# Editing a minibinder against a Ponticaulis transcriptional regulator

The target was a transcriptional regulator from Ponticaulis, or possibly one domain of it, and the binder was a 79-residue minibinder.

Target sequence: MTSVDKYTIELEKTLKGFSALAQDTRLRTFCLLMKAGPDGLPAGKIANTLDVTPNKLTAHLNVLTDADLLNVERQGRNMIYSVNRDEIATLMRRFTENCCEGAPECAGELVSEA

Starting design: SLIDLIEEYAKAPDSEKEEIMKRIVRSAEEELKDEESDKEMVFFFVAFAVIIAAYNGGFSPELRKEIREAYKKARKAFQ

Backbone model:
Amino acid sequence: MTSVDKYTIELEKTLKGFSALAQDTRLRTFCLLMKAGPDGLPAGKIANTLDVTPNKLTAHLNVLTDADLLNVERQGRNMIYSVNRDEIATLMRRFTENCCEGAPECAGELVSEA
Amino acid sequence: SLIDLIEEYAKAPDSEKEEIMKRIVRSAEEELKDEESDKEMVFFFVAFAVIIAAYNGGFSPELRKEIREAYKKARKAFQ
Repeated sequence: MTSVDKYTIELEKTLKGFSALAQDTRLRTFCLLMKAGPDGLPAGKIANTLDVTPNKLTAHLNVLTDADLLNVERQGRNMIYSVNRDEIATLMRRFTENCCEGAPECAGELVSEA
Repeated sequence: SLIDLIEEYAKAPDSEKEEIMKRIVRSAEEELKDEESDKEMVFFFVAFAVIIAAYNGGFSPELRKEIREAYKKARKAFQ
């Protein structure tokens, strides 16, 4: 794998993480789970709190989980969602390594080329 | 709180987003001063602000400067 190929793959992973949060319901879900802490919440509680249908929420949870922003774990009869703090740390390392000291102008070029 | 401001940003019309982002940046800088704050998540949301400004944003030059400065502070606090 060339260094250009690795750079492109790391950029795509970074953009996937932040793009998963670029939607109202997903951002609200993430914030709710941040407030819930490491214990997390079951999907039914999330749906009730955000006043969204279970089907719509399931689709959003899948996007967040596929981006590795959430963990899902079985606790008894419930599937519990929580923020994936390890992936947040990894995503931040990728961002700092690939994005020109946080300059939005530079980050915009990276987003356009992806 | 910072999280509450992020939720407000998510719901707001485009015309209000720049002003709410200024509040987010200022709240993040205040949380960096708090010894008990979650520095990793503050840094994450400041990085999210950088991406938002780059991706969809015609934020003012003044706001872009505030975001860059907040990012540098948050990065140091996280490392």

The site was largely helical and nonpolar, built from target residues such as F18, L21, L27, F30, I88, M92 and F95, along with the charged K35 and R85. The binder met it mainly through helices 1 and 3. All structures and binding effects were computed, not measured, and could be mistaken. Each step edited the best design so far, called the template, and edits were carried forward only where stated.

## I6L+R75S

Binder I6, in helix 1, rested against target L27 and C31, while binder R75, in helix 4, only grazed target T96 and E101. With I6L+R75S, the binder ended up with weaker predicted binding. No reliable pose emerged. Leucine's different branching may have fitted less well, but the edits were not separated.

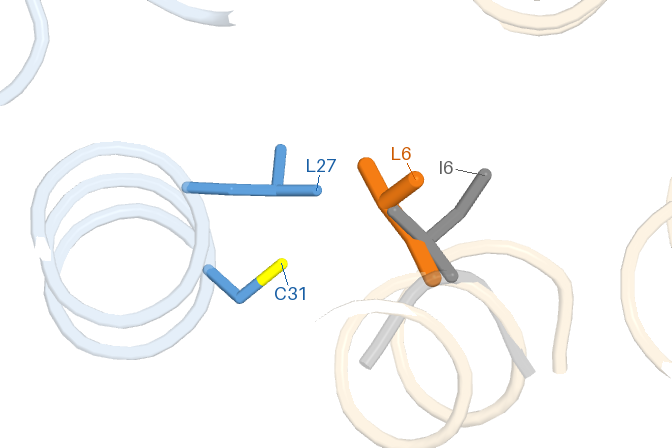
I6L beside target L27 and C31, with the old side chain gray, the new one orange and target residues blue. These views use one predicted model apiece and draw its polar contacts as dashes; a bond that most other predictions lack is treated as absent in the text.

## A10S+K11D

Further along helix 1, A10 touched target L27 and K11 lay against target R28. The A10S+K11D variant's predicted affinity sank below the template's. Its placement was uncertain. Although aspartate can pair with arginine, a shorter side chain here and a more polar neighbor may have cost packing.

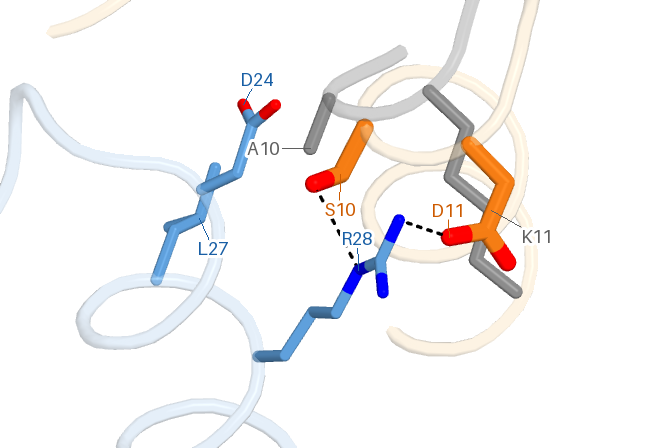
A10S+K11D with target D24, L27 and R28.

## F44A

Binder F44, in helix 3, sat among target F18, L21, F30, I88, L91 and M92. In silico, F44A lowered affinity sharply. The variant could not be placed with confidence. A methyl group probably left empty most of the hydrophobic pocket that the ring had filled.

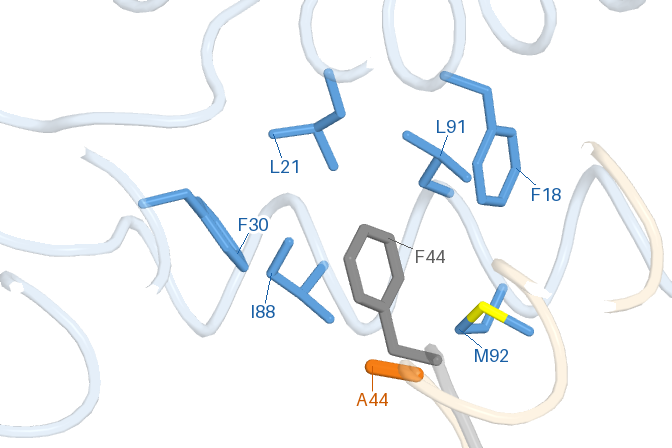
F44A, laid onto the template's pose, among target F18, L21, F30, I88, L91 and M92.

## F44L

F44L exchanged the same pocket-filling ring for a branched aliphatic side chain. When it was introduced, binding was predicted to weaken. No dependable pose resulted, though the penalty was smaller than with alanine, suggesting that leucine's nonpolar bulk partly substituted for the ring.

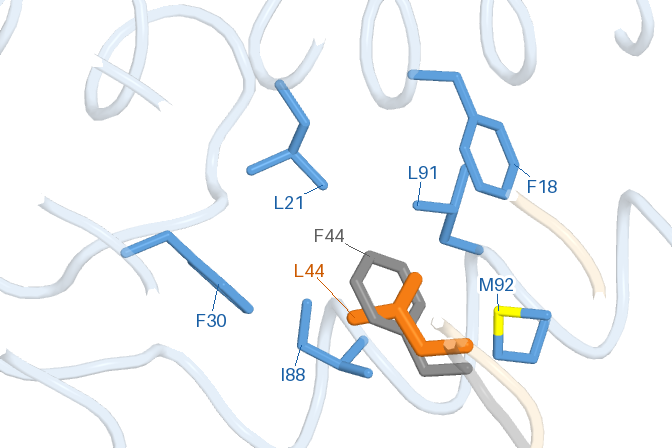
F44L among target F18, L21, F30, I88, L91 and M92.

## R64T

Binder R64, in helix 4, had no lasting contact with the target. Of the template and the R64T variant, the better predicted binder was the variant. T64 lay against target P104, and binder R75 gained a contact with target C100. A compact threonine may have let helix 4 settle more closely than a long, charged arginine did. R64T was carried forward in the new template.

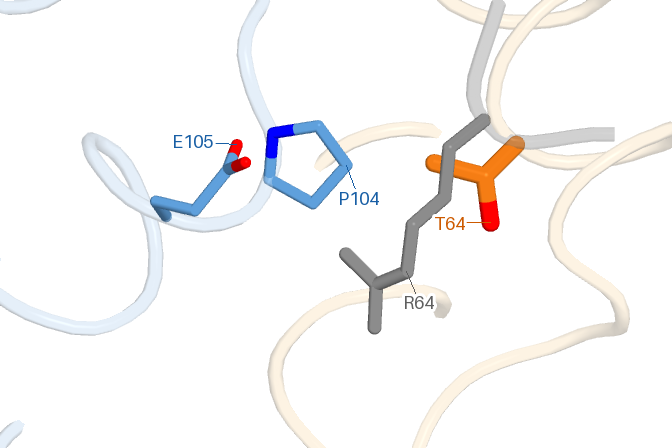
R64T with target P104 and E105.

## F44Y+Y55L

This step added a hydroxyl to the pocket residue F44 and replaced Y55, a binder loop residue touching target V111. Compared with the template, F44Y+Y55L was predicted to reduce affinity greatly. The binding mode was unresolved. Burying a hydroxyl among nonpolar groups could have been costly, although Y55L may have contributed.

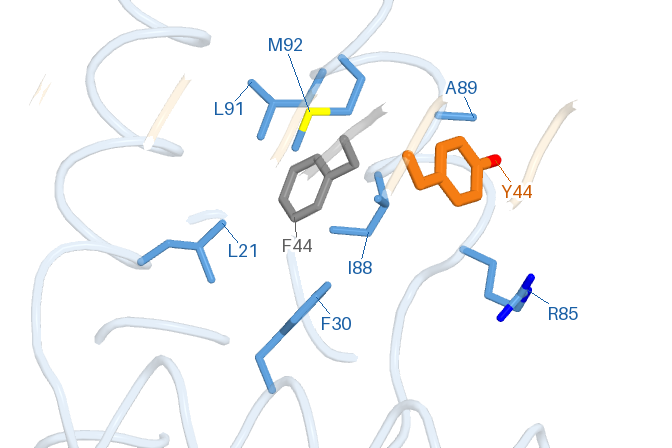
F44Y with target residues including L21, F30, I88 and M92.

## K17H+F43Y

K17, in binder helix 2, formed a salt bridge with target D24, and F43, in helix 3, leaned on target M92. As for K17H+F43Y, the binder ended up far worse in predicted binding. It had no trustworthy pose. A shorter, mostly neutral histidine may have broken the charge pair, or tyrosine's hydroxyl may have suited its surroundings poorly.

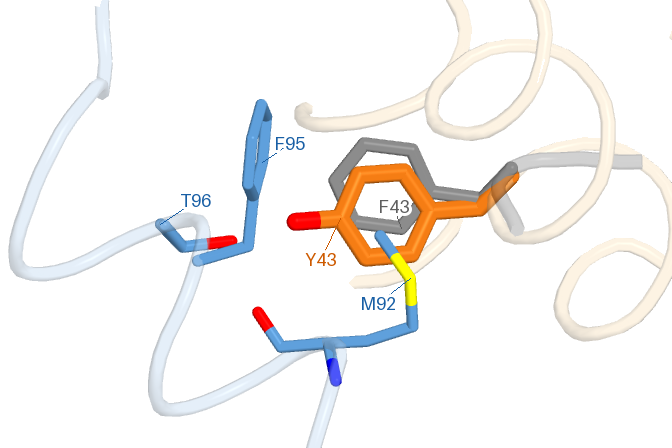
F43Y, laid onto the template's pose, with target M92, F95 and T96.

## D38M

D38, in the binder loop before helix 3, formed a salt bridge with target R85. The D38M variant's computed affinity fell far below the template's. Its contacts could not be established, but methionine had no negative charge to offer the arginine, which likely mattered.

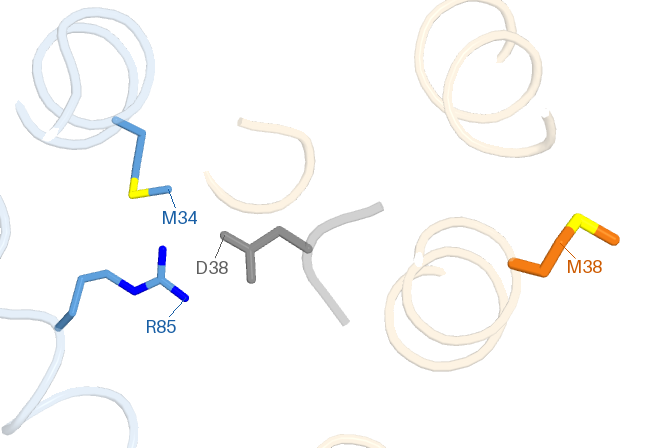
D38M, laid onto the template's pose, with target M34 and R85.

## D38Q

D38Q replaced the same partner of target R85 with a polar but neutral residue. In silico, it lowered affinity steeply. Again no clear pose emerged. Together with D38M, this suggested that hydrogen-bonding ability could not replace aspartate's charge or its short reach.

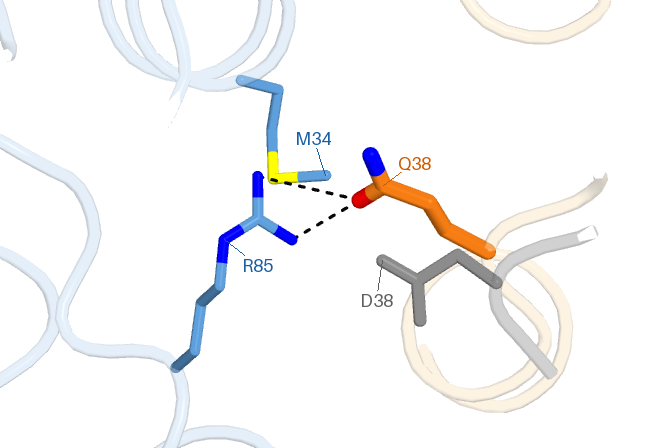
D38Q with target M34 and R85.

## D38E+F48S

Here the acid facing target R85 was lengthened, and serine replaced F48, a helix 3 residue covering target F18, L21, A22 and L27. When D38E+F48S was introduced, binding was predicted to weaken greatly. The complex was poorly defined. Losing the ring's hydrophobic surface was a plausible cause, but whether glutamate alone would be tolerated remained unknown.

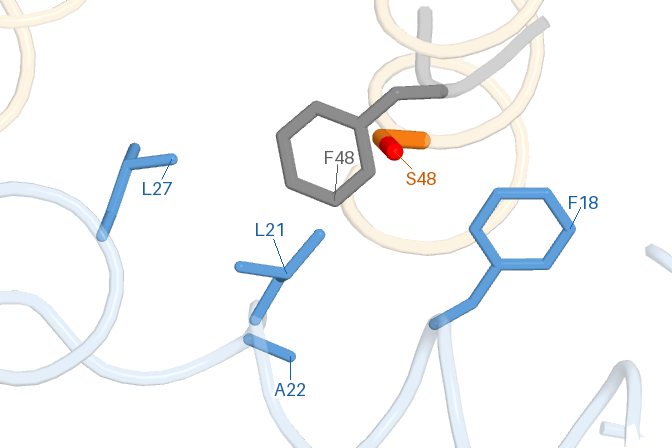
F48S with target F18, L21, A22 and L27.

## M41D+Y71G

Binder M41, in helix 3, touched target F30, M34 and R85. Binder Y71, in helix 4, lay against target F95, C100, E101 and G102 and hydrogen-bonded to the backbone of target C99. Between the template and M41D+Y71G, the prediction favored the template by far. The variant found no settled position. Aspartate brought charge to a largely nonpolar patch, while glycine removed a ring and tends to loosen helices, so either could have been responsible.

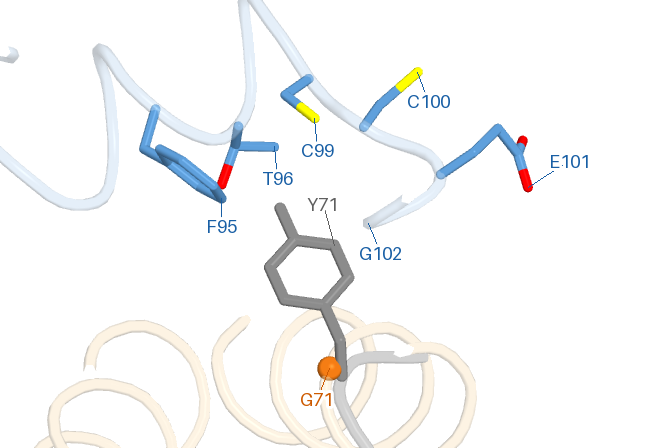
Y71G, laid onto the template's pose, with target F95, T96 and C99 through G102.

## E7I

E7, in binder helix 1, touched target C31 and formed a salt bridge with target K35. Relative to the template, E7I was predicted to reduce affinity severely. No reliable contacts could be read. Isoleucine could not pair with lysine, and any added nonpolar packing apparently failed to compensate.

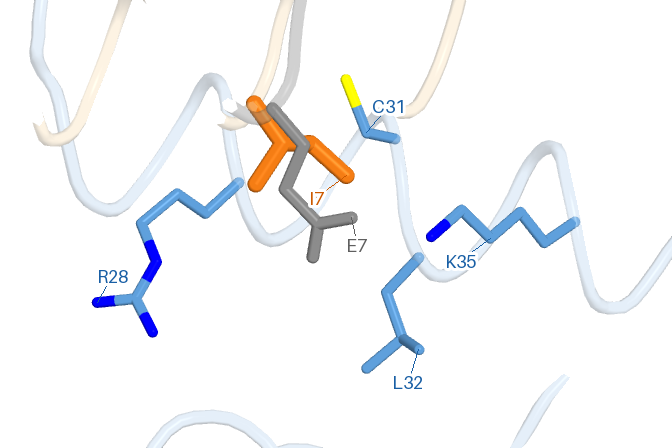
E7I, laid onto the template's pose, with target R28, C31, L32 and K35.

## F44P+A47V

Binder F44 filled the hydrophobic pocket, and A47, one turn along, fitted against target F18, M92 and F95. With F44P+A47V, the binder ended up with much weaker predicted binding. Its pose was indeterminate. Proline probably both vacated the pocket and disturbed helix 3, obscuring any effect of the bulkier valine.

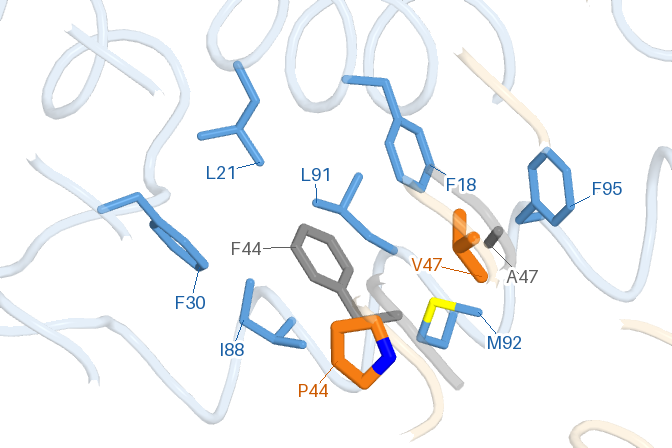
F44P+A47V, laid onto the template's pose, with target residues including F18, F30, M92 and F95.

## E40Q

E40, early in binder helix 3, formed a salt bridge with target R85 and touched target A89. The E40Q variant's expected affinity dropped below the template's. Q40 hydrogen-bonded to target R85, including its backbone. Elsewhere, binder A10, K17 and R75 lost their respective contacts with target R28, D24 and C100, and binder K11 came near the like-charged target R28. Glutamine may have surrendered the charge pair without supplying nonpolar packing in exchange.

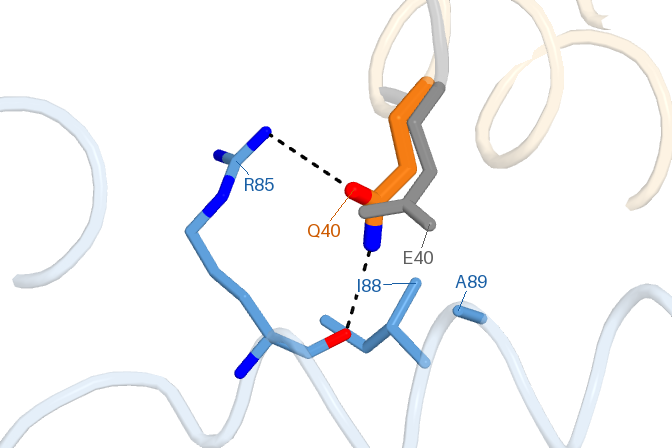
E40Q with target R85, I88 and A89.

## D4N+F44Q

D4, in binder helix 1, formed a salt bridge with target K35, while binder F44 occupied the pocket. In silico, D4N+F44Q lowered affinity drastically. No convincing arrangement was found. A polar amide probably suited the pocket poorly, in keeping with the other F44 replacements, though neutralizing D4 may have added to the loss.

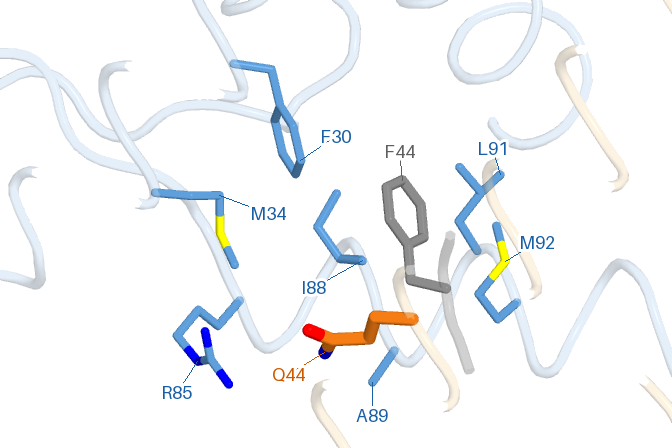
F44Q with target residues including F30, I88, L91 and M92.

## V50K

V50, in binder helix 3, rested on target F95 and G102. When V50K was introduced, modelled binding weakened. K50 only brushed target C100, and binder A47 lost its contact with target F18. A long, charged lysine seemed unable to reproduce valine's compact fit against the aromatic ring.

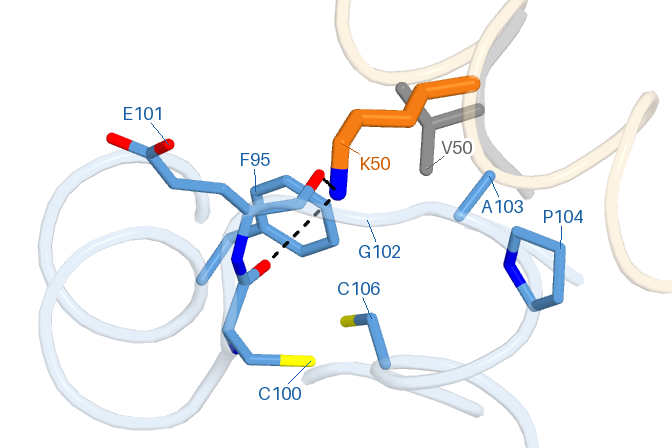
V50K with target residues including F95, C100 and G102.

## E7L

E7L placed leucine where the binder's glutamate had met target C31 and K35. Of the template and this variant, the template was by far the better predicted binder. The variant's placement was unreliable. Leucine favors helices more than isoleucine does, so their shared outcome pointed to the missing charge rather than helix stability.

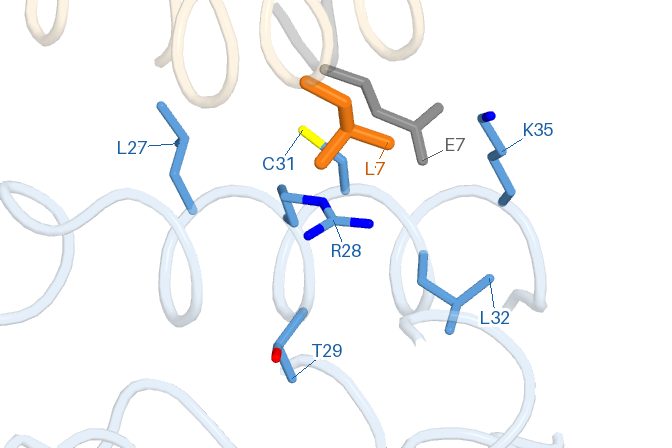
E7L, laid onto the template's pose, with target residues including R28, C31 and K35.

## E40L+A54S

At opposite ends of binder helix 3, E40 met target R85 and A89, and A54 touched target A107. Compared with the template, E40L+A54S was predicted to enhance affinity greatly. L40 nestled against target I88, A89 and M92, while S54 only skimmed target G108 and V111. Binder M41 traded target R85 for I88, and binder R75 lost target C100. Leucine may have extended the hydrophobic interface enough to outweigh the salt bridge, as glutamine could not, although neither edit was tested alone. Both were carried forward.

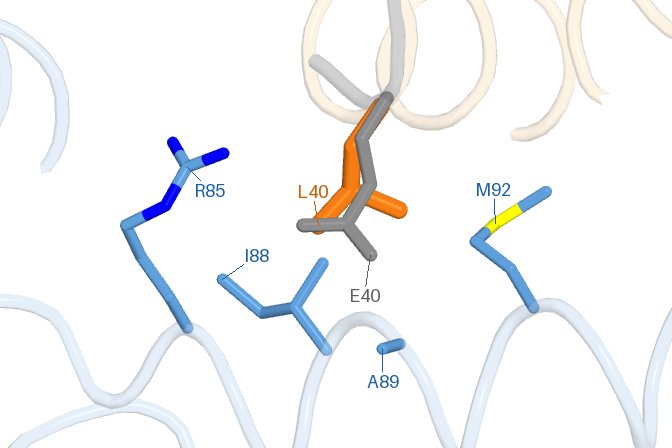
E40L with target R85, I88, A89 and M92.

## E40L+A54S+R64T

The best design overall carried these three edits. Its predicted binding was far better than that of the starting design, and its interface was modelled with confidence.

Final design: SLIDLIEEYAKAPDSEKEEIMKRIVRSAEEELKDEESDKLMVFFFVAFAVIIASYNGGFSPELTKEIREAYKKARKAFQ

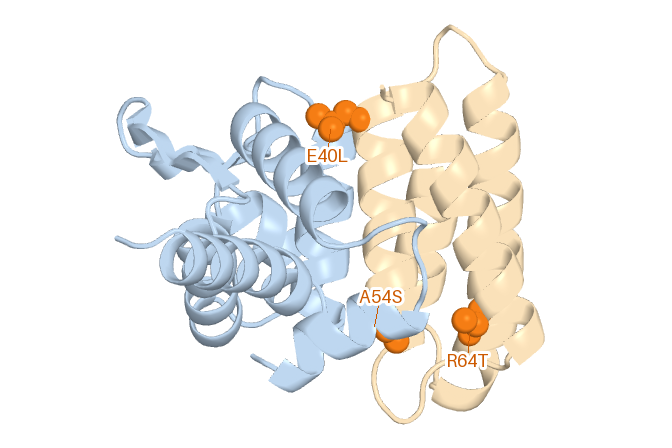
The final complex, with the target pale blue, the binder pale orange and the side chains from E40L+A54S+R64T as orange spheres.

## What the predictions favored

The predictions favored a broad nonpolar face on binder helix 3, centered on phenylalanine at position 44. Every variant that replaced this ring fared worse. Position 50 preferred valine to lysine. Leucine at 40, methionine at 41 and the aromatic F43 and F48 also appeared suitable, as did Y71 in helix 4, although that evidence came from paired edits. At binder position 64, near target P104, a compact threonine was preferred to arginine.

Around this core, the predictions favored acidic binder residues facing the target's basic ones, most clearly E7 opposite K35 and D38 opposite R85. The salt bridge at binder position 40 seemed dispensable when hydrophobic packing took its place. The changes to avoid were neutralizing E7 or D38, shrinking F44, and putting polar or charged side chains, or proline, into the nonpolar face.